Side-chain replacements in a minibinder against SsgA

The target is the sporulation and cell division protein SsgA from Pseudonocardiaceae: MTTEAVHAELVALYDGTTPVRSRWSYRADHPFTVVATFQTERDRWVEWVFSRELLVEGLTASAGVGDVRFRPLEERGLHMLIVEIESPEGYALLELDHQSVDDFLDATEELVPLGGEDDHFDVDALIDELTRV

The starting design is a minibinder of 93 residues: MSEEIRKALKKLRRYLIGGAFRRDEAEEFEMIFRAFRALVYMMNNPEEYSPEEIIKVLEILRRYVKEHMSFSKVHKKIDDLLDELIEEIKEEQ

Computed backbone of the complex, before any changes:
């Protein structure tokens, strides 16, 4: 069974100071979802799941009213994406290269256009499942 | 679809996309959005779906949110909107 997907490896700056490796993925059979995995130790990775749509919005303006927020930042010729995540385990602030995130999202949009997500699952089958007595 | 229902769905969408899930819950995150999209589809096709069927999907979405987003700072807002939607559909019968 083959699933079309996009993968990227990006370096994030944790807490403004610490470079961490991250692996970003998107699957056509999960069209609403981006997974980002951040290396916290040599053998320890932390995985976060969030909306592709919100991430796209965050490339051009502050986006998010909840647990995850994205915003662009330009300073001294550097163009960054700021990611803030609030969870019961605490608060995380990450900075990523804006162009690298933009390139990742462009690849996801070639795979599944924004607004075309409903074409990638069987909504009638889902409704039948959800309404089954 | 009434204007009250349309406004509530728009707000619900905004809060849902603002959630971040705990690791290992990518399937559950996706299912919440699929259930939301199914709900919108049913409400745009009222000749094909009874109010009872729509309420059943709303209750299932409410259960998913409670089970998987209870730690989220937007959980209460989402639950309140789902309750509002259920009540609006009952009143329109």
């Amino acid at each position: 069974m083959t699933t079309e997907a996009v993968h990227a490896e990006l370096v994030a700056l944790y807490d403004g100071t610490t470079p961490v490796r991250s692996r970003w993925s998107y699957r056509a059979d999960h069209p609403f979802t981006v997974v980002a995995t951040f290396q916290t130790e040599r053998d320890r990775w932390v995985e976060w799941v969030f909306s592709r749509e919100l991430l796209v919005e965050g490339l051009t303006a502050s986006a998010g009213v909840g647990d995850v927020r994205f915003r662009p930042l330009e300073e001294r010729g550097l163009h960054m994406l700021i990611v803030e995540i609030e969870s019961p385990e605490g608060y995380a602030l990450l900075e990523l290269d804006h162009q690298s995130v933009d390139d990742f999202l462009d690849a996801t949009e070639e795979l599944v256009p924004l607004g075309g997500e409903d074409d990638h699952f069987d909504v009638d089958a889902l409704i039948d499942e959800l309404t089954r007595v | 679809m009434s204007e009250e229902i349309r406004k509530a769905l728009k707000k619900l969408r905004r809060y849902l996309i603002g959630g971040a899930f705990r690791r290992d819950e990518a399937e559950e995150f996706e299912m919440i959005f699929r259930a939301f999209r199914a709900l919108v589809y049913m409400m745009n096709n009222p000749e094909e779906y009874s109010p009872e069927e729509i309420i059943k999907v709303l209750e299932i979405l409410r259960r998913y949110v409670k089970e998987h987003m209870s730690f989220s700072k937007v959980h209460k807002k989402i639950d309140d909107l789902l309750d509002e939607l259920i009540e609006e559909i009952k009143e329109e019968q």

The site spans strands, loops and helices of the target. The binder's first helix ends near target S51, L54 and V65, and the following loop runs along the target strand E47–V49 and past D67 and V68. The second helix crosses target H30, F32 and T33 and continues toward I127. The third meets target L130 and T131, and a later binder loop lies near D67 and P88.

All structures and outcomes here come from computation, not from experiment. Each variant is made from, and compared with, the best design so far, called the template. Replacements are always in the binder.

F29→W enlarges an aromatic residue of the second helix that rests against target T33, V49, F50 and S51. Predicted affinity is essentially unchanged, and the template keeps F29. The tryptophan holds steady contact only with V49, so the larger ring seems to be accommodated without fitting the surface any better.

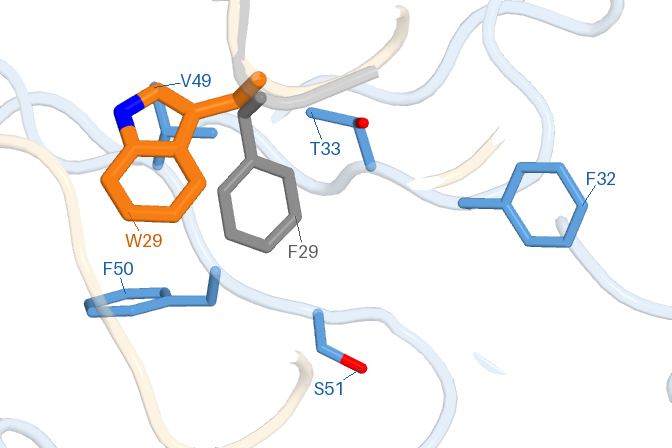
F29→W beside target T33, V49, F50 and S51, with the old side chain gray, the new one orange and target residues blue. Each close-up shows one of several predicted models, with close polar atoms joined by dashes; the description keeps to bonds found in a majority of the models.

E30→L changes the next residue, a glutamate that lies against target H30 and F32 and hydrogen-bonds to T33 and the backbone of F32. The variant is predicted to bind far more weakly and is set aside. Leucine touches only H30, and nearby binder residues lose contacts with target V49 and S51. A hydrocarbon side chain cannot accept hydrogen bonds, and those of the carboxylate probably help seat this part of the helix.

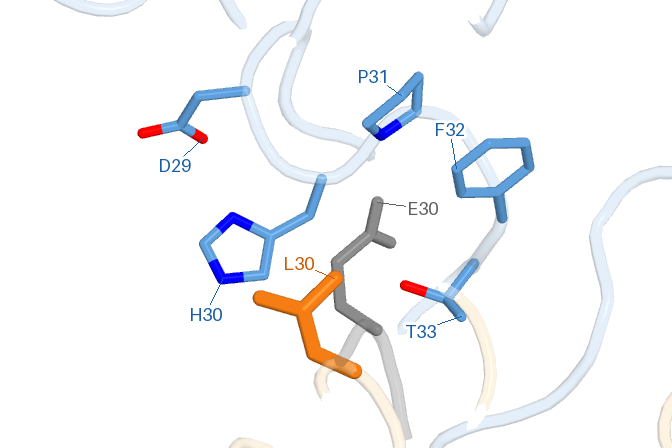
E30→L with target H30, F32 and T33.

K56→V shortens a lysine of the third helix that leans on target T131 and hydrogen-bonds to the backbone of T131 and R132. Predicted affinity holds level, and K56 stays. Valine merely grazes L130 and T131, which suggests that the lysine's bonds add little. Near the end of the target chain, water may serve those backbone groups equally well.

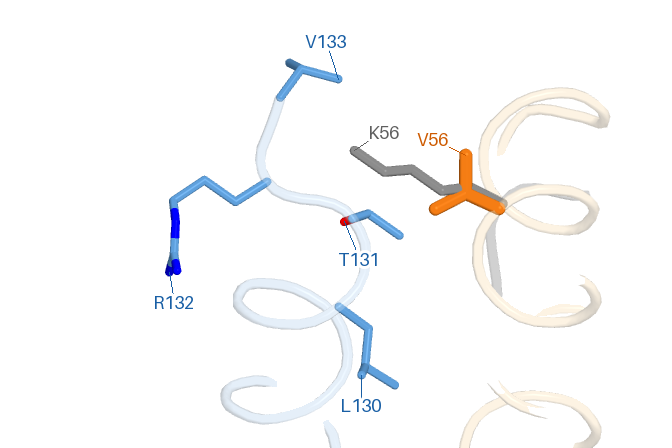
K56→V near target L130, T131 and R132.

A20→L lengthens a residue in the loop after the first helix, where alanine touches target W48 and V68. This variant is predicted to bind more tightly and becomes the template. Leucine keeps W48 and meets D67 and I85 in place of V68, while binder I17 and R23 pick up contacts with target E53 and V35. The likely gain is burial of nonpolar surface between W48 and I85 that a methyl group cannot cover.

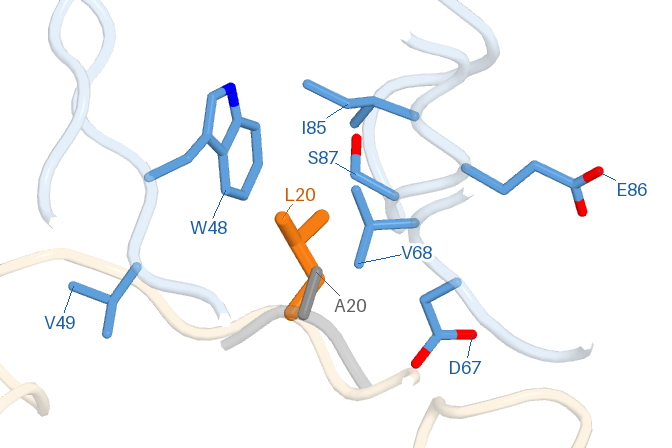
A20→L among target W48, D67, V68 and I85.

I54→Q makes polar a residue of the third helix that has no steady contact with the target. There is no appreciable change in predicted affinity, and the replacement is not kept. Glutamine finds no partner either, as expected for a position outside the interface.

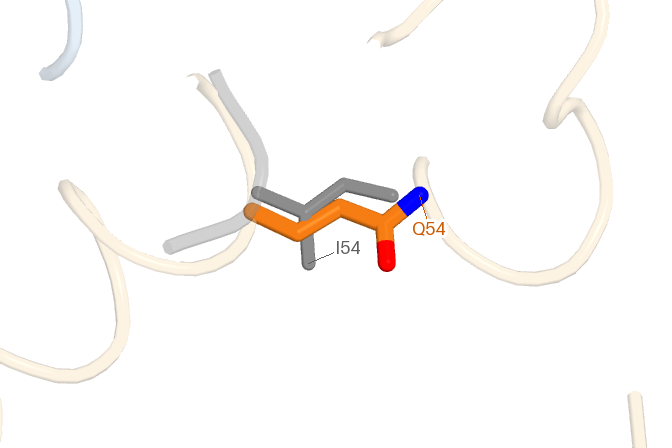
I54→Q, with no target residue near enough to be drawn.

K56→Y puts an aromatic ring in place of the lysine that bonds to the backbone of target T131 and R132. Predicted affinity falls, so the lysine remains. Tyrosine lies against L130 and T131 without those hydrogen bonds. Valine also gave them up, at no evident cost, so the more plausible fault is a bulky, rigid ring that sits awkwardly here.

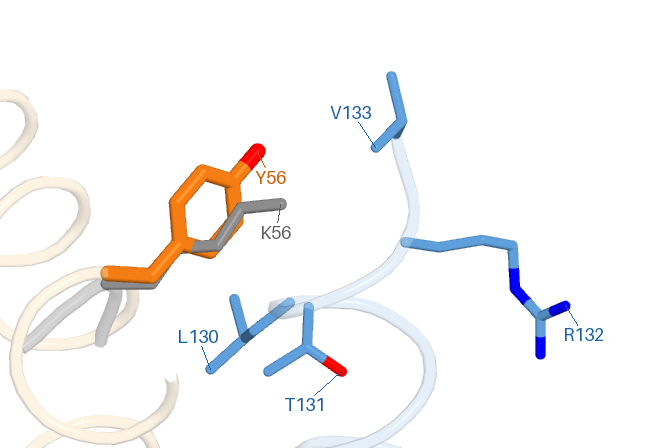
K56→Y near target L130, T131 and R132.

E30→I substitutes a β-branched hydrocarbon for the glutamate bonded to target F32 and T33. Predicted affinity drops steeply, and the variant is discarded. Isoleucine, like leucine, touches only H30, and binder E27 loses its hydrogen bond to that histidine. The similar result with a differently shaped side chain points to the missing carboxylate as the cause.

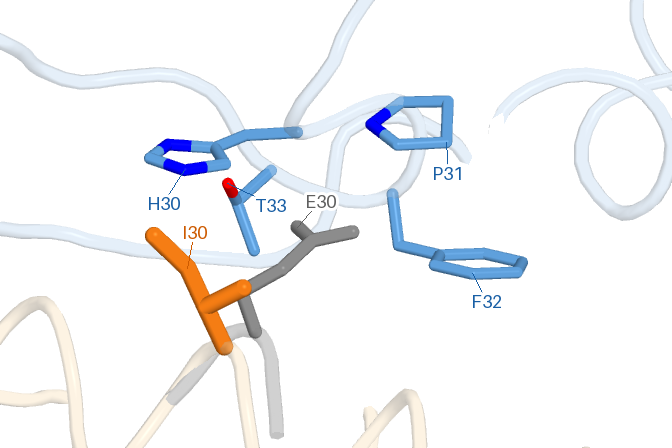
E30→I with target H30, F32 and T33.

E27→N shortens and neutralizes a glutamate early in the second helix that touches and hydrogen-bonds to target H30. The variant is predicted to bind about as well as the template, which is left as it is. Asparagine preserves the hydrogen bond, though it lies less closely against the histidine. A neutral polar group apparently suffices here.

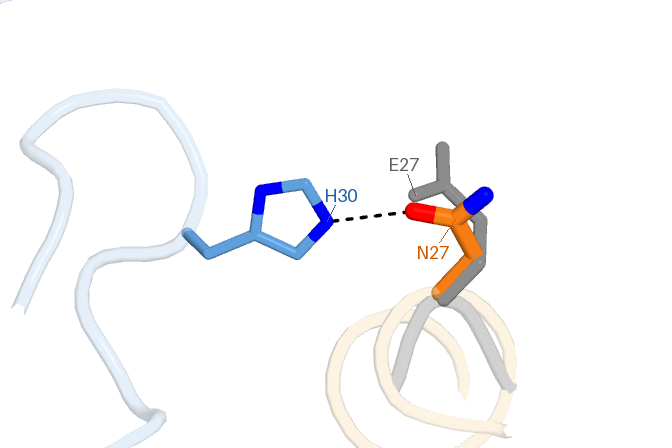
E27→N beside target H30.

R14→K exchanges one basic residue for another in the first helix, where the template's arginine forms a salt bridge with target E57. Predicted affinity neither rises nor falls, and R14 is retained. The lysine lies against V65 instead, while binder R13 takes over the bridge to E57. The neighboring arginine probably compensates for the lost pairing.

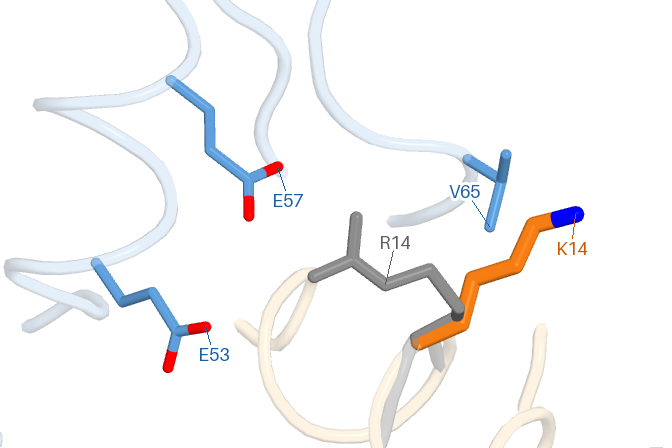
R14→K near target E53, E57 and V65.

E30→V places a small nonpolar residue where glutamate hydrogen-bonds to target T33 and the F32 backbone. The variant is predicted to bind more weakly and is not adopted. Valine touches both H30 and F32, which may be why it costs less than leucine or isoleucine. It makes neither hydrogen bond, however, and nonpolar contact seems a poor substitute.

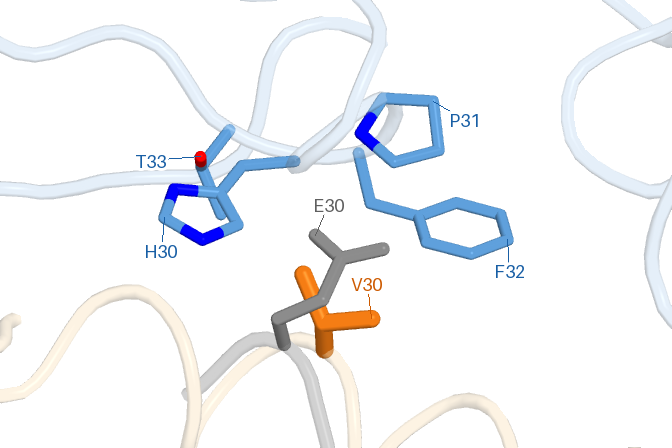
E30→V with target H30, F32 and T33.

L20→V trims the loop leucine that sits against target W48, D67 and I85. Predicted affinity stays about the same, and the template keeps leucine. Valine reaches the same target residues. The position therefore seems to need an aliphatic group larger than that of alanine, with some freedom in its shape.

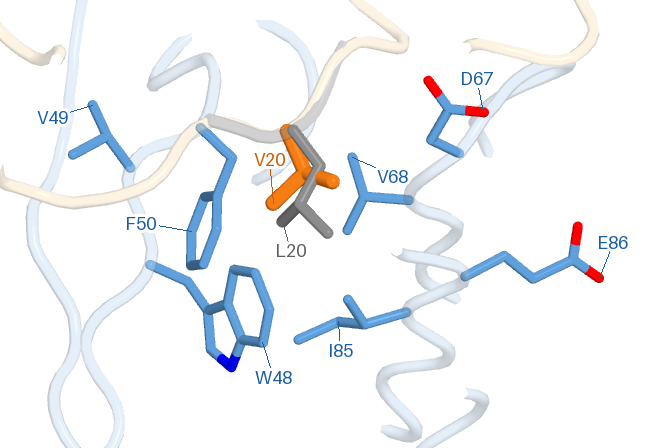
L20→V among target W48, D67 and I85.

F29→Y adds a hydroxyl to the ring that rests on target T33, V49, F50 and S51. Predicted affinity falls, and phenylalanine stays. Tyrosine keeps all those neighbors and even hydrogen-bonds to the backbone of S51, so its own contacts do not explain the result. Size alone is an unlikely cause, since tryptophan was tolerated. The hydroxyl may be costly to strip of water, or it may shift the adjoining loop, where binder R23 loses a backbone hydrogen bond to target E47.

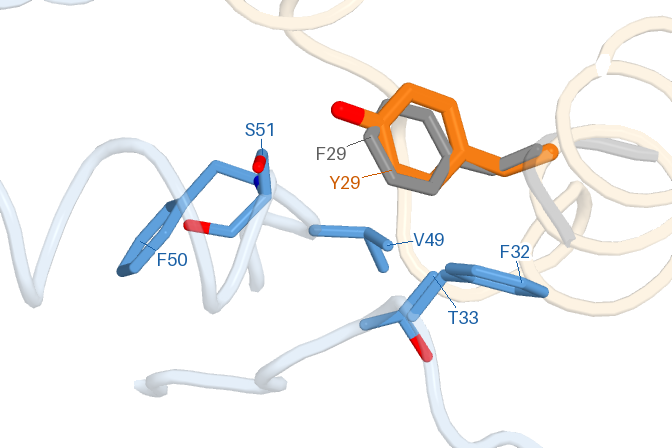
F29→Y beside target T33, V49, F50 and S51.

G19→V gives a side chain to a loop glycine that only brushes target V49, F50, D67 and V68. Predicted affinity rises, and the variant, which also carries L20, becomes the template. Valine touches those residues just as lightly, so direct contact does not account for the gain. Around it, the backbone of binder L20 now hydrogen-bonds to target D67, R23 forms a salt bridge with target E47, and R13 replaces R14 as the partner of target E57. Valine allows far fewer backbone conformations than glycine and may hold the loop in a shape that suits the site.

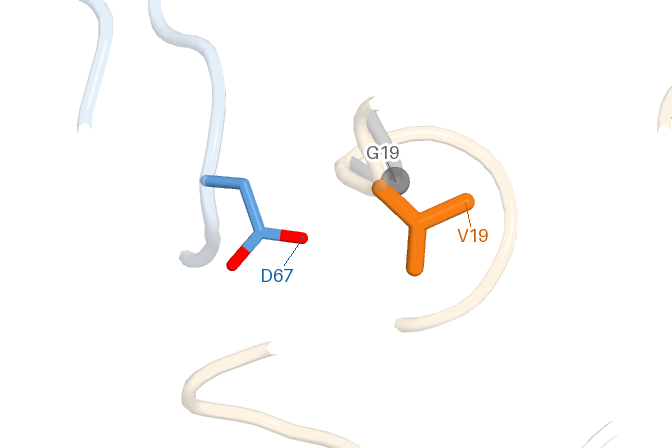
G19→V beside target D67.

Y41→R introduces a positive charge in the second helix, where tyrosine lies across target V123 and I127. The variant is predicted to bind no more tightly and no more weakly, so Y41 remains. Arginine keeps both contacts and adds a salt bridge with D124. Such a bridge, if exposed to solvent, may only just repay the cost of desolvating its charges.

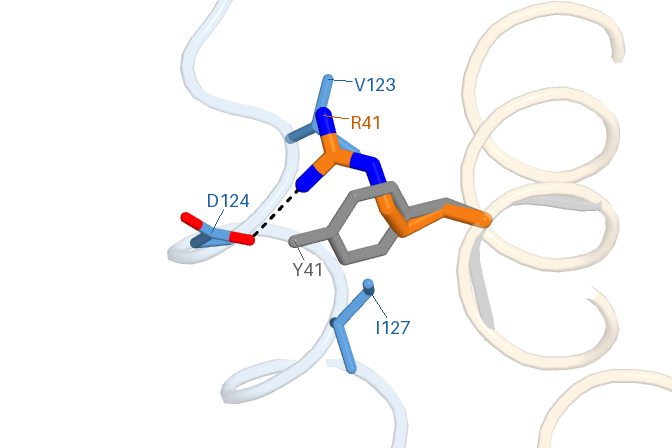
Y41→R with target V123, D124 and I127.

E30→K reverses the charge of the glutamate that bonds to target F32 and T33. Predicted affinity falls sharply, and the variant is dropped. Lysine touches F32 and finds a hydrogen bond to the backbone of D29, but the original bonds are gone. Its ammonium group can only donate, so it shares with the hydrocarbons an inability to accept hydrogen bonds, the likely requirement here.

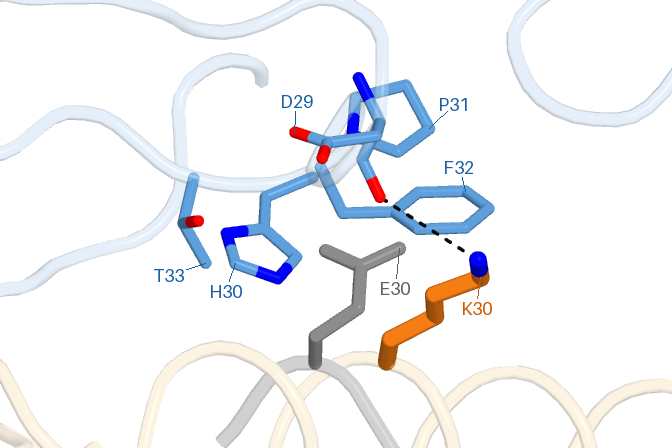
E30→K with target D29, H30, F32 and T33.

S72→F puts a large ring in the binder's later loop, in place of a serine that hydrogen-bonds to target D67. The variant is predicted to bind more weakly, and S72 is kept. Phenylalanine makes no steady contact, and binder K73 loses both its contact with target G66 and its backbone hydrogen bond to D67. The small hydroxyl probably anchors this loop, which drifts away when a ring takes its place.

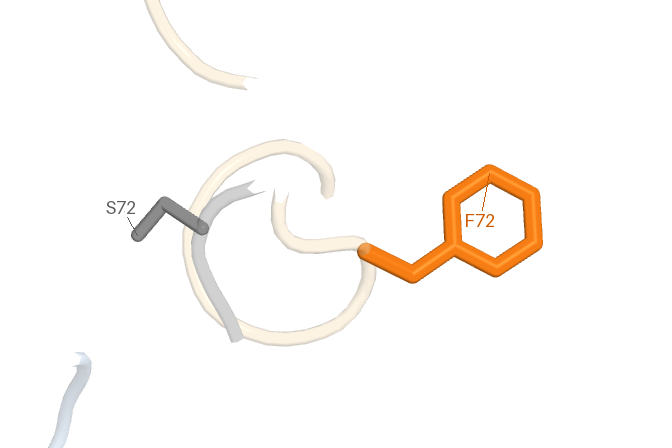
S72→F, with the old binder laid onto the new pose and no target residue near enough to be drawn.

R23→V replaces a loop arginine that touches target V35 and engages E47 through both a salt bridge and a hydrogen bond between backbones. Predicted affinity is little affected, and the template is unchanged. Valine keeps the backbone bond and lies against E47 and V49. The salt bridge thus appears dispensable, at least with a residue well suited to an extended, strand-like backbone.

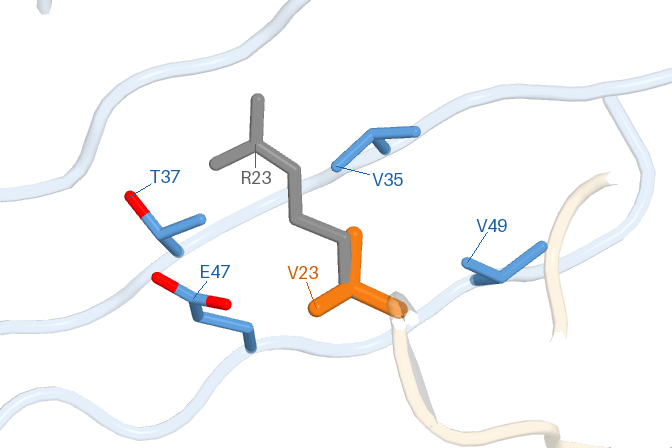
R23→V near target V35, E47 and V49.

I17→V removes a methylene from a residue near the end of the first helix that touches target S51 and L54. The variant matches the template in predicted affinity and is not carried forward. Valine keeps L54 but no longer reaches S51, suggesting that the latter contact contributes little.

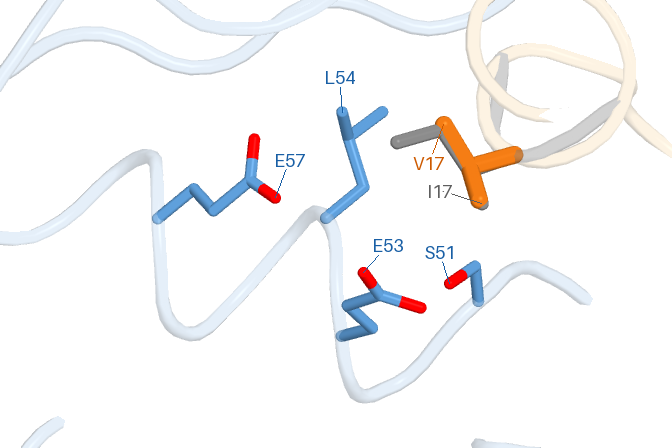
I17→V near target S51 and L54.

V74→N makes polar a residue of the later loop that only skims target V65, G66 and D67. Predicted affinity remains level, and valine stays. Asparagine hydrogen-bonds to the backbone of V65, but at the rim of the site this probably just replaces a bond to water.

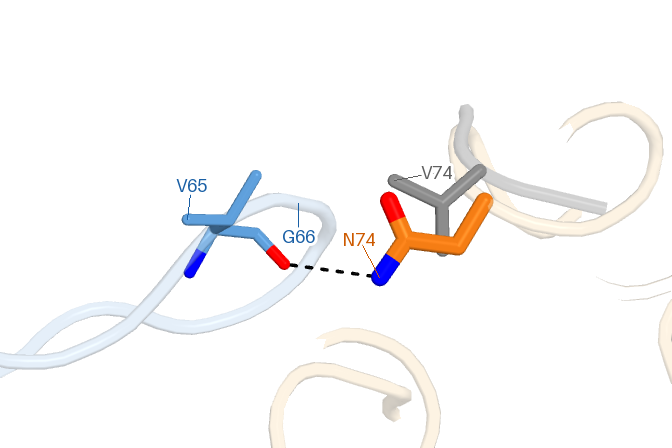
V74→N beside target V65 and G66.

The best design overall carries G19→V + A20→L. It is predicted to bind more tightly than the starting design, and its interface is modelled with confidence.

Its sequence is: MSEEIRKALKKLRRYLIGVLFRRDEAEEFEMIFRAFRALVYMMNNPEEYSPEEIIKVLEILRRYVKEHMSFSKVHKKIDDLLDELIEEIKEEQ

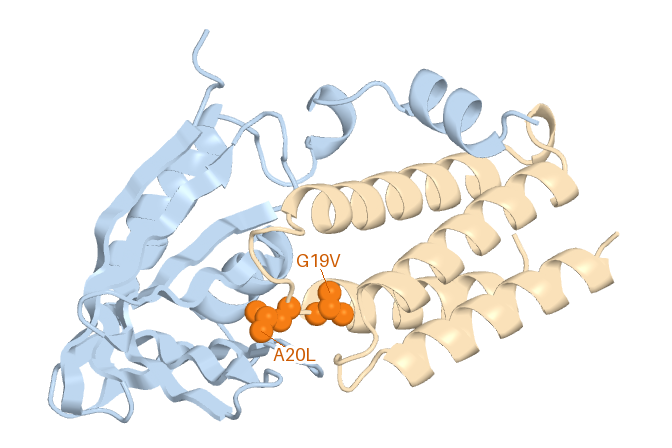
The final complex, with the target pale blue, the binder pale orange and the side chains that differ from the start as orange spheres.

The predictions favor a binder whose loop follows the target's E47–V49 strand and passes D67 and V68, held by backbone hydrogen bonds from binder G18, L20, F21 and R23. Within that loop they prefer valine to glycine at position 19, and leucine or valine at position 20, against target W48. The clearest requirement is glutamate at binder position 30, bonded to target T33 and the F32 backbone. Phenylalanine suits position 29, with tryptophan tolerated, and serine suits position 72, beside target D67. The second and third helices also cover target I127 and L130, though most of those contacts are untested.

The predictions disfavor aliphatic or positive side chains at binder position 30, tyrosine at 29 or 56, and phenylalanine at 72. They leave latitude at positions 14, 17, 23, 27, 41, 54 and 74, and they give no reward for the added salt bridge to target D124 or the added hydrogen bond to V65.